# Reading a nanobody's interface with an SCP2 domain

The surface this nanobody covers is built from two helical stretches, a short strand and the loops between them. It belongs to an SCP2 domain-containing protein from Bacillaceae, and it offers a hydrophobic patch of phenylalanine, methionine and leucine, with several lysines nearby.

Target sequence: MTEIGEIFQRIGGKLKADPSLTKGLAAVYQFQFHDDGSVFQLILNGENSRIEKKEAESPQCTLVMTKEDFIRMTEGNLNGTKAFMSGRLKIKGDMGLALKLQDLFASFRKAANG

Starting nanobody: QLQLVESGGGLVQAGGSLRLSCTASGFTDAMGWFRQGPGKEREFVASIFRSNGRIYYADSVKGRFTISRDNAKNTLYLQMNSLKSEDTAVYYCAAARYDYSDGGEYHIYWGKGTRVTVSS

The two are predicted to dock like this:
Amino acid sequence: MTEIGEIFQRIGGKLKADPSLTKGLAAVYQFQFHDDGSVFQLILNGENSRIEKKEAESPQCTLVMTKEDFIRMTEGNLNGTKAFMSGRLKIKGDMGLALKLQDLFASFRKAANG
Amino acid sequence: QLQLVESGGGLVQAGGSLRLSCTASGFTDAMGWFRQGPGKEREFVASIFRSNGRIYYADSVKGRFTISRDNAKNTLYLQMNSLKSEDTAVYYCAAARYDYSDGGEYHIYWGKGTRVTVSS
């Protein structure tokens, strides 16, 4: 069973090991989980990229979803467009950043462990 | 607030074609089609984004259905060819539009649907 915190910790580790995984993108992504109201941020800022278990910075793109759907997204098993149009995935802020997120997670999957 | 009106549904023989239309009462950031067959959950059919023209189809309709839109008329189309009995459903138009109030978010709006019946 995969814990959301473990996934974010792994992404954080990969970003510290290889800041180029951001592909030059500087952005604050926020994930809000329906299941328990928890909040995580993926902060992309080159070598200063990090994970926060709170709203540490003002987000430009917020995704509201279930933990199960987040796990599927990180595995490449969720079609984000389909989820968004069906209402399963709610997006606040910059849609352009949301559209880039699938490519970012693909980069994280390939890094170091693939 | 945003209204979506579907048209073009009807009875059609298997192997036939039908064209659905959906007119939006205002600007939309993305539009798409969903359908609900008898005793089934609503399922995704196709979508198109205004900003980059990105199109996605469900596997069950690829090669048979074509989604398109006319931005000047705020109208979405679904050309359905090679229809099968499994395509029998109420087809719903969906649209996404950004709501700047309350911190801003995309809202999904739904039409009332148009019925398509495919007979053998």
């Amino acid at each position: 069973m995969t814990e959301i915190g473990e996934i974010f910790q792994r992404i954080g580790g990969k970003l510290k090991a290889d800041p180029s995984l951001t592909k030059g993108l500087a952005a604050v992504y926020q994930f809000q989980f329906h299941d328990d109201g928890s909040v995580f941020q993926l902060i992309l800022n080159g070598e200063n990229s990090r994970i926060e278990k709170k709203e540490a910075e003002s987000p430009q793109c917020t995704l509201v979803m279930t933990k199960e759907d987040f796990i599927r997204m990180t595995e490449g098993n969720l079609n984000g467009t389909k989820a968004f149009m069906s209402g399963r995935l709610k997006i606040k802020g910059d849609m352009g950043l949301a559209l880039k997120l699938q490519d970012l997670f693909a980069s994280f999957r390939k890094a170091a462990n693939g | 607030q945003l209204q979506l009106v579907e048209s073009g549904g009807g009875l059609v023989q298997a192997g036939g074609s039908l064209r659905l239309s959906c007119t939006a009462s205002g600007f939309t950031d993305a539009m798409g089609w969903f359908r609900q067959g008898p005793g089934k959950e609503r399922e995704f059919v196709a979508s198109i984004f205004r900003s980059n023209g990105r199109i996605y189809y469900a596997d069950s309709v690829k090669g048979r259905f074509t989604i398109s839109r006319d931005n000047a008329k705020n109208t979405l189309y679904l050309q359905m060819n090679s229809l099968k009995s499994e395509d029998t459903a109420v087809y719903y138009c969906a649209a996404a539009r950004y709501d700047y109030s309350d911190g801003g978010e995309y809202h999904i709006y739904w039409g009332k649907g148009t019925r398509v019946t495919v007979s053998s």

At the start, binder F49 rests against target T81, F84, M95 and L99. Binder Y106 packs against target F84, I91 and M95 and makes a backbone-to-backbone hydrogen bond with I91. Binder F34, F44, A96, I108 and W110 line the target helix bearing K82, F84, M85 and S86.

All structures and effects on binding here come from a computer model, and none is measured. Numbering runs sequentially along each chain and follows no antibody scheme. Each step alters the running best, initially the starting nanobody, and is compared with it.

## Y to F at position 98, I to V at position 108

What happens when CDR3, the third binding loop, gives up a hydroxyl at 98 and a carbon at 108? Predicted affinity falls. Binder Y98 only grazes target G93, while I108 lies against target F84 and M85. The variant cannot be placed reliably, and neither change can be singled out.

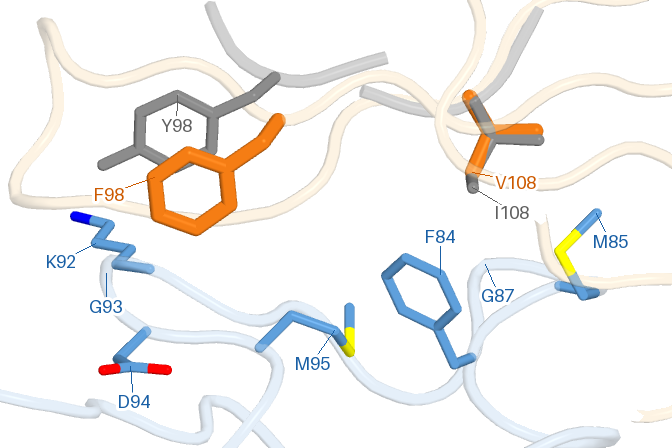
Y to F at position 98 and I to V at position 108, overlaid on the earlier pose near target F84, M85 and G93, with old side chains gray, new ones orange and target residues blue. Dashes in these pictures mark polar contacts in a single prediction; the text follows the consensus of the predictions, so the two can differ.

## M to L at position 31, D to T at position 99

How about leucine just after CDR1, together with threonine in CDR3? The pair is expected to hurt. Binder M31 hardly reaches target M85, and binder D99 has no consistent partner. With the variant's pose uncertain, the contacts leave this unexplained.

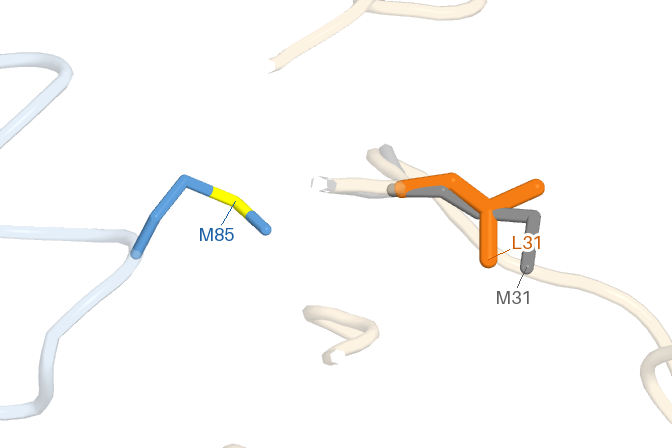
M to L at position 31, overlaid on the earlier pose beside target M85.

## G to A at position 32, F to M at position 49

Suppose framework position 32 gains a methyl while methionine replaces the CDR2 phenylalanine: which way does the prediction move? Predicted affinity drops, and no dependable pose emerges. Losing the ring that spans target T81, F84, M95 and L99 is a plausible cause, though the alanine near target M85 may contribute.

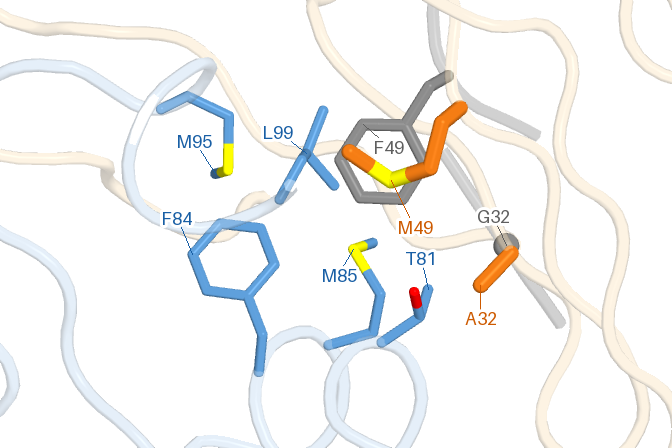
G to A at position 32 and F to M at position 49, with target T81, F84, M85, M95 and L99.

## I to T at position 108

What does a polar threonine do in place of this CDR3 isoleucine? Predicted affinity rises, and the variant becomes the running best. Where I108 leans on target F84 and M85, T108 hydrogen bonds to the M85 backbone and touches target S86. A short polar group apparently suits this end of the helix.

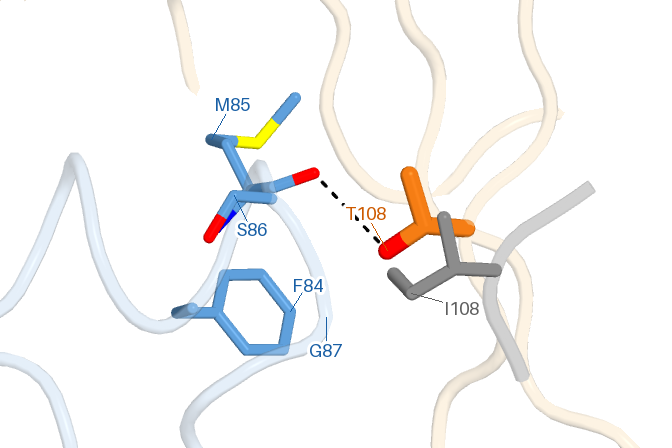
I to T at position 108, with target F84, M85, S86 and G87.

## G to Y at position 32, S to I at position 51

What comes of adding bulk with a framework tyrosine and a CDR2 isoleucine? Together they lower predicted affinity. Binder Y32 reaches target T81 and M85, but I51 lacks serine's faint contact with target M95 and L99. Elsewhere, binder E41 gains a salt bridge to target K82, while binder A30, F34 and F44 each lose packing. The ring may be displacing its neighbours.

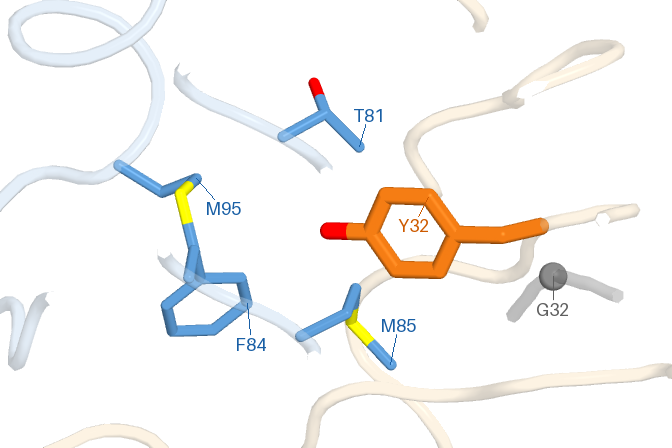
G to Y at position 32, with target T81, F84, M85 and M95.

## G to I at position 32

And if position 32 alone changes, to isoleucine? Predicted affinity falls steeply. Glycine just brushes target M85, and the isoleucine variant has no reliable pose. The glycine's value may lie in the room it leaves for that methionine.

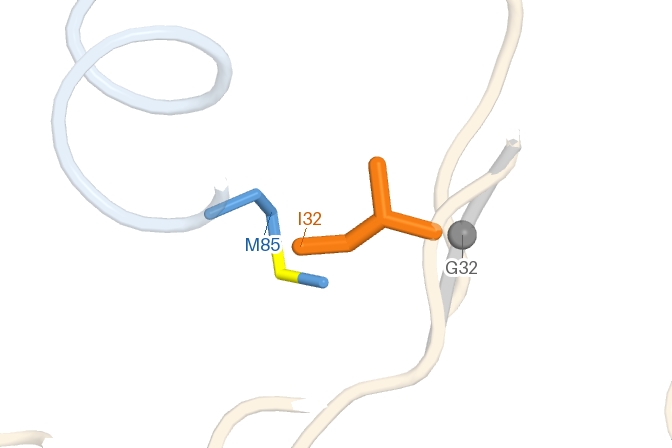
G to I at position 32, overlaid on the earlier pose beside target M85.

## T to S at position 108

Can serine stand in for threonine? The swap is expected to hurt badly. Binder T108 bonds to the backbone of target M85, and serine keeps the hydroxyl, yet the variant cannot be placed with confidence. Threonine's methyl may supply packing or orient that hydroxyl.

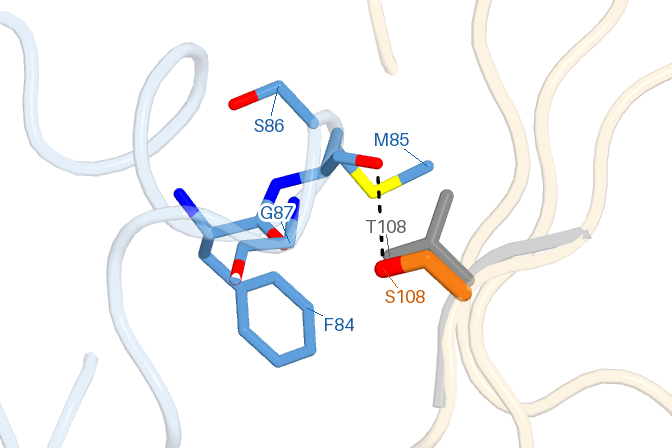
T to S at position 108, with target F84, M85, S86 and G87.

## F to Y at position 49, Y to E at position 106

What follows from tyrosine at 49 in CDR2 and glutamate at 106 in CDR3? A large fall in predicted affinity follows, with no trustworthy pose. Both original rings cover target F84 and M95. Burying a hydroxyl or a charge there is probably costly, though this step cannot divide the blame.

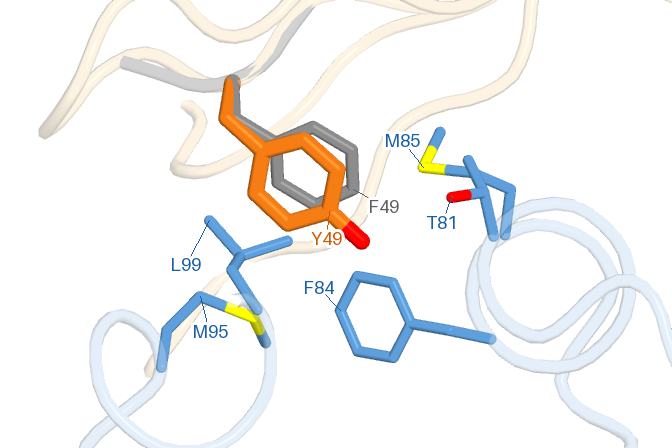
F to Y at position 49, overlaid on the earlier pose near target T81, F84, M95 and L99.

## S to A at position 51, E to I at position 105

How does the design fare with nonpolar alanine in CDR2 and isoleucine in CDR3? Predicted affinity rises, and both changes join the running best. Binder S51 skims target M95 and L99, whereas A51 has no steady partner here. Binder I105, like the glutamate, lies against target K92. Isoleucine may suit the lysine's hydrocarbon stem, but either change could be responsible.

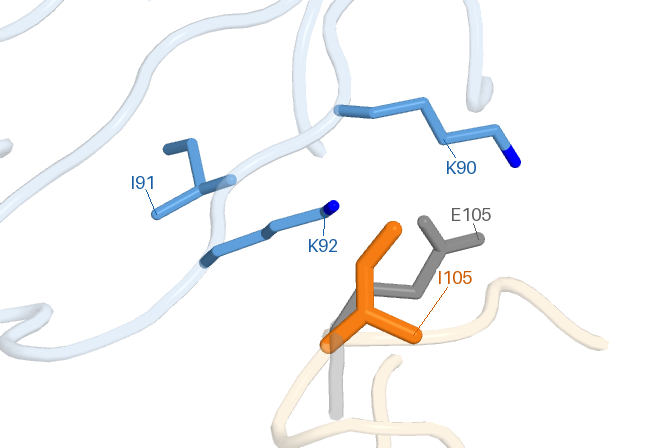
E to I at position 105, with target K90, I91 and K92.

## N to L at position 52

Does it matter if this CDR2 asparagine becomes a similarly sized leucine? Predicted affinity rises sharply, giving a new running best. N52 scarcely meets target L99, while L52 settles against target G96, L99 and K100. Binder A51 now contacts target M95, and binder R54 and Y56 reach target L99. Leucine seems to seat the whole loop on this helix's nonpolar face.

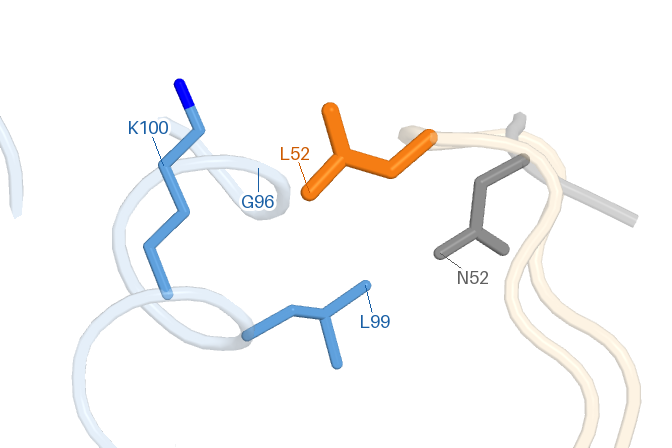
N to L at position 52, with target G96, L99 and K100.

## A to L at position 95

What about leucine at the base of CDR3? It is expected to hurt. Both alanine and leucine make only glancing contact with target M85, so the contacts offer no explanation.

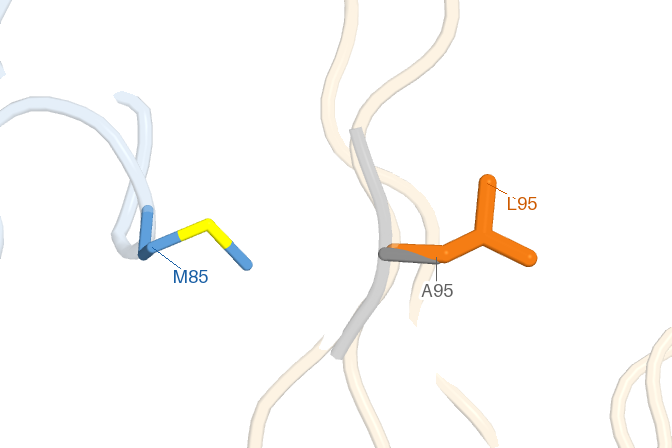
A to L at position 95, with target M85.

## Y to R at position 106

Can arginine do the work of this CDR3 tyrosine? Predicted affinity plunges. Binder Y106 covers target F84, I91 and M95 and hydrogen bonds to the backbones of target I91 and G93. The variant's pose is uncertain, but a flexible, charged chain probably matches that hydrophobic site poorly.

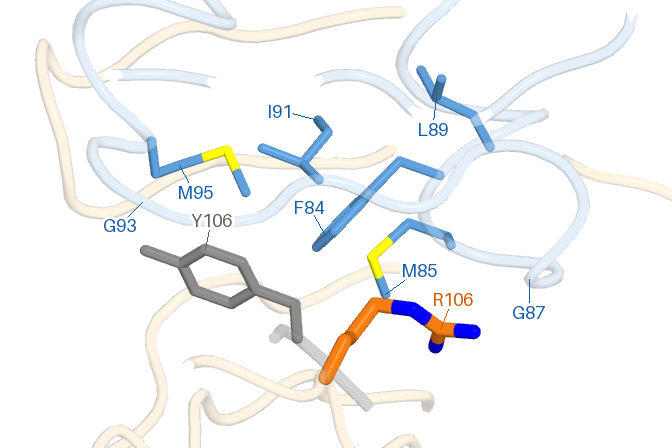
Y to R at position 106, with target F84, I91, G93 and M95.

## A to R at position 94

How does arginine fare where CDR3 begins? Predicted affinity declines. Alanine is barely within reach of target M85, while R94 packs against it and bonds to its backbone. However, binder A30 loses target M85, binder L52 loses target G96, and binder Y56 moves from target T81 to N79 and K82. The rearrangement may cost more than the new bond returns.

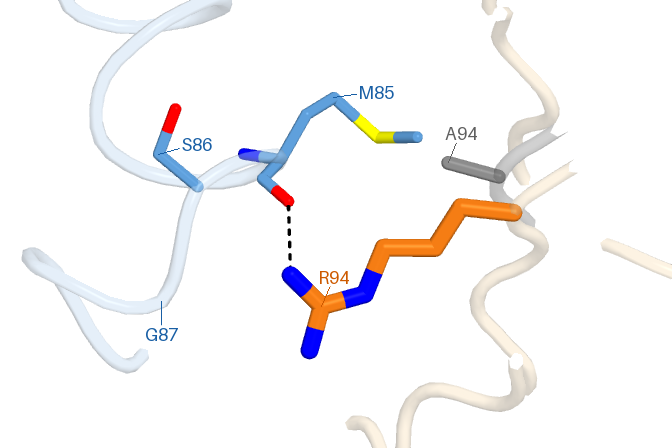
A to R at position 94, with target M85, S86 and G87.

## L to E at position 52

What if position 52 carries a negatively charged glutamate? The change is expected to hurt. E52 forms a salt bridge with target K100, and binder R54 gains a bond to the backbone of target L99, but leucine's packing on target G96, L99 and K100 is gone. The ion pair appears to be worth less than that nonpolar cover.

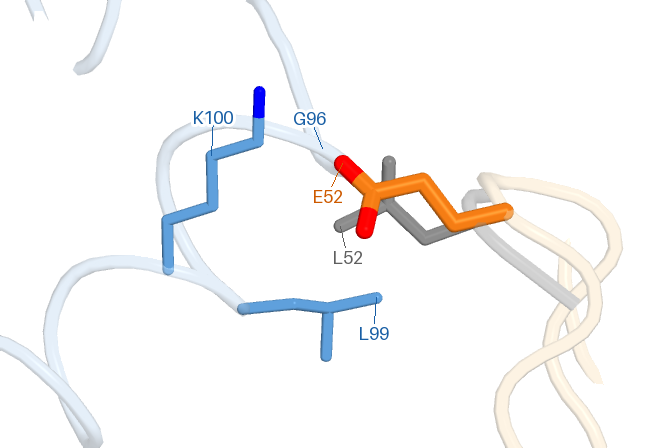
L to E at position 52, with target G96, L99 and K100.

## L to G at position 52

And with glycine, which has no side chain? Predicted affinity falls a long way. G52 keeps none of leucine's contacts, and binder A51 parts from target M95. This supports the idea that leucine also steadies its neighbours.

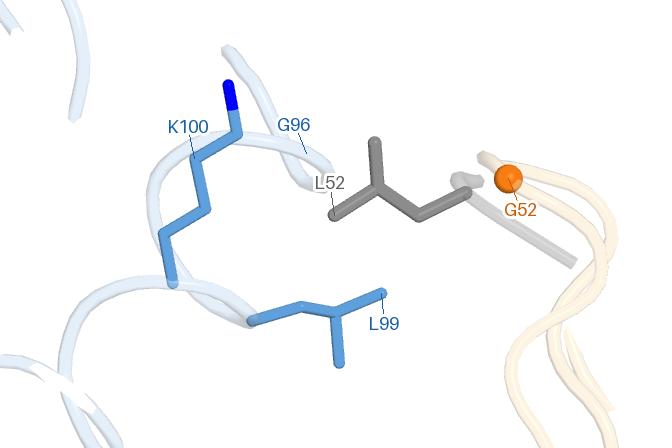
L to G at position 52, with target G96, L99 and K100.

## Y to P at position 106

What does a rigid proline do at this CDR3 position? It is expected to hurt greatly. P106 still touches target F84 but loses target I91, M95 and the tyrosine's hydrogen bonds, and binder Y98 leaves target G93. Proline lacks both the ring's reach and a backbone NH, which probably undermines pairing with the target strand.

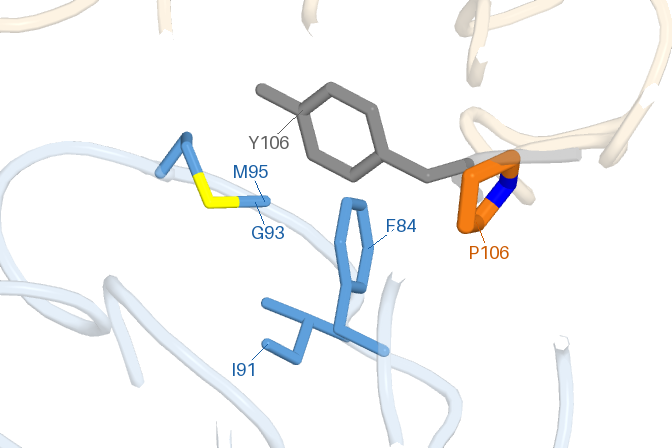
Y to P at position 106, with target F84, I91, G93 and M95.

## G to V at position 32, T to Q at position 108

Where do a framework valine and a longer polar residue, glutamine, take the design? Predicted affinity goes down. Binder V32 meets target T81 and M85, and Q108 bonds to the backbone of target F84 instead of M85. CDR3 gains other hydrogen bonds, but binder A30, F34 and F44 lose the same packing as with tyrosine at 32. That suggests crowding, although glutamine's share is unknown.

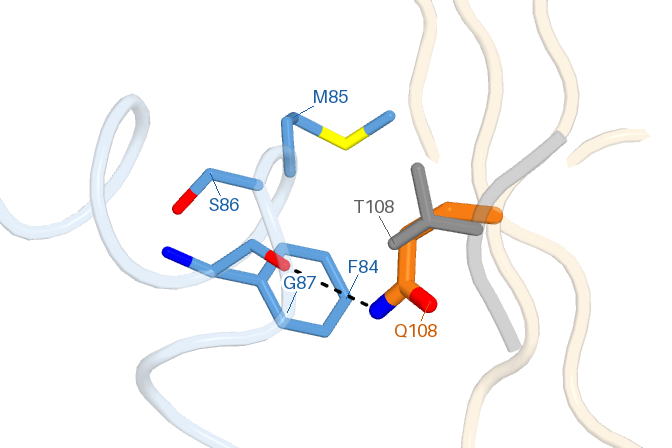
T to Q at position 108, with target F84, M85, S86 and G87.

## M to L at position 31, Y to W at position 106

What is the effect of tryptophan's larger ring at 106, alongside leucine at 31? Predicted affinity falls heavily. W106 keeps the tyrosine's contacts, L31 remains marginal to target M85, and binder G104 gains a backbone bond with target G93. Binder T108, however, loses its bond to target M85. The larger ring may shift CDR3, but neither change is isolated, and the contacts only partly explain so large a fall.

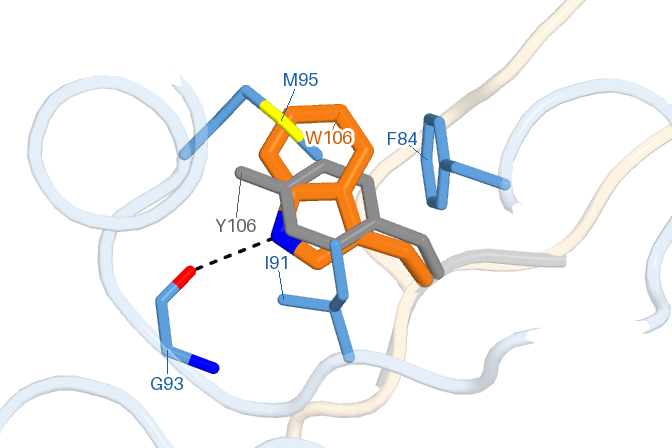
Y to W at position 106, with target F84, I91, G93 and M95.

## The best design and what this target wants

The best of the series carries S to A at position 51, N to L at position 52, E to I at position 105 and I to T at position 108. Its predicted affinity is far above the start's, and its interface is modelled with confidence.

Its sequence: QLQLVESGGGLVQAGGSLRLSCTASGFTDAMGWFRQGPGKEREFVASIFRALGRIYYADSVKGRFTISRDNAKNTLYLQMNSLKSEDTAVYYCAAARYDYSDGGIYHTYWGKGTRVTVSS

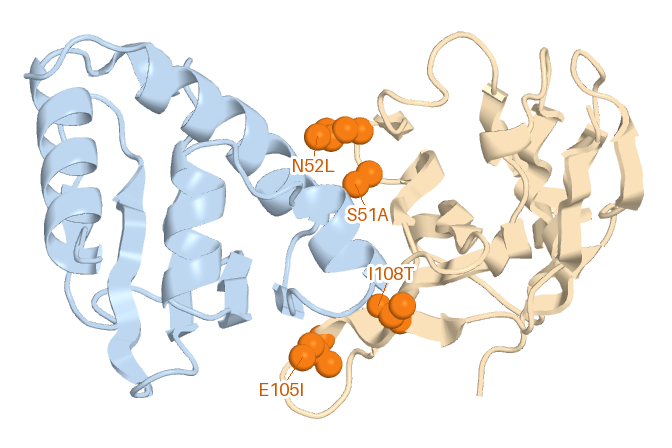
The whole final complex, with the target pale blue, the binder pale orange and side chains that differ from the start as orange spheres.

The predictions favor aromatic cover over the target's hydrophobic centre of F84, M85, M95 and L99. Binder F49 spans it, though that residue is never varied alone. Binder Y106 combines packing with hydrogen bonds to the backbones of target I91 and G93, and every variant replacing it fares far worse.

Around that centre, they favor leucine at binder position 52, against target G96, L99 and K100, and threonine at binder position 108, a short, branched hydrogen-bond donor for the backbone of target M85. Binder A51 and I105 are supported as a pair. Binder A30, F34, F44 and W110 hold the helix around target M85, and binder R54 adds a salt bridge to target D103.

The predictions also favor keeping binder positions 32, 94 and 95 small, and avoiding charge or a much smaller residue at 52 and 106. On this surface, variants that gain a hydrogen bond or salt bridge while giving up leucine's packing or disturbing the fit around target M85 are generally expected to bind less well.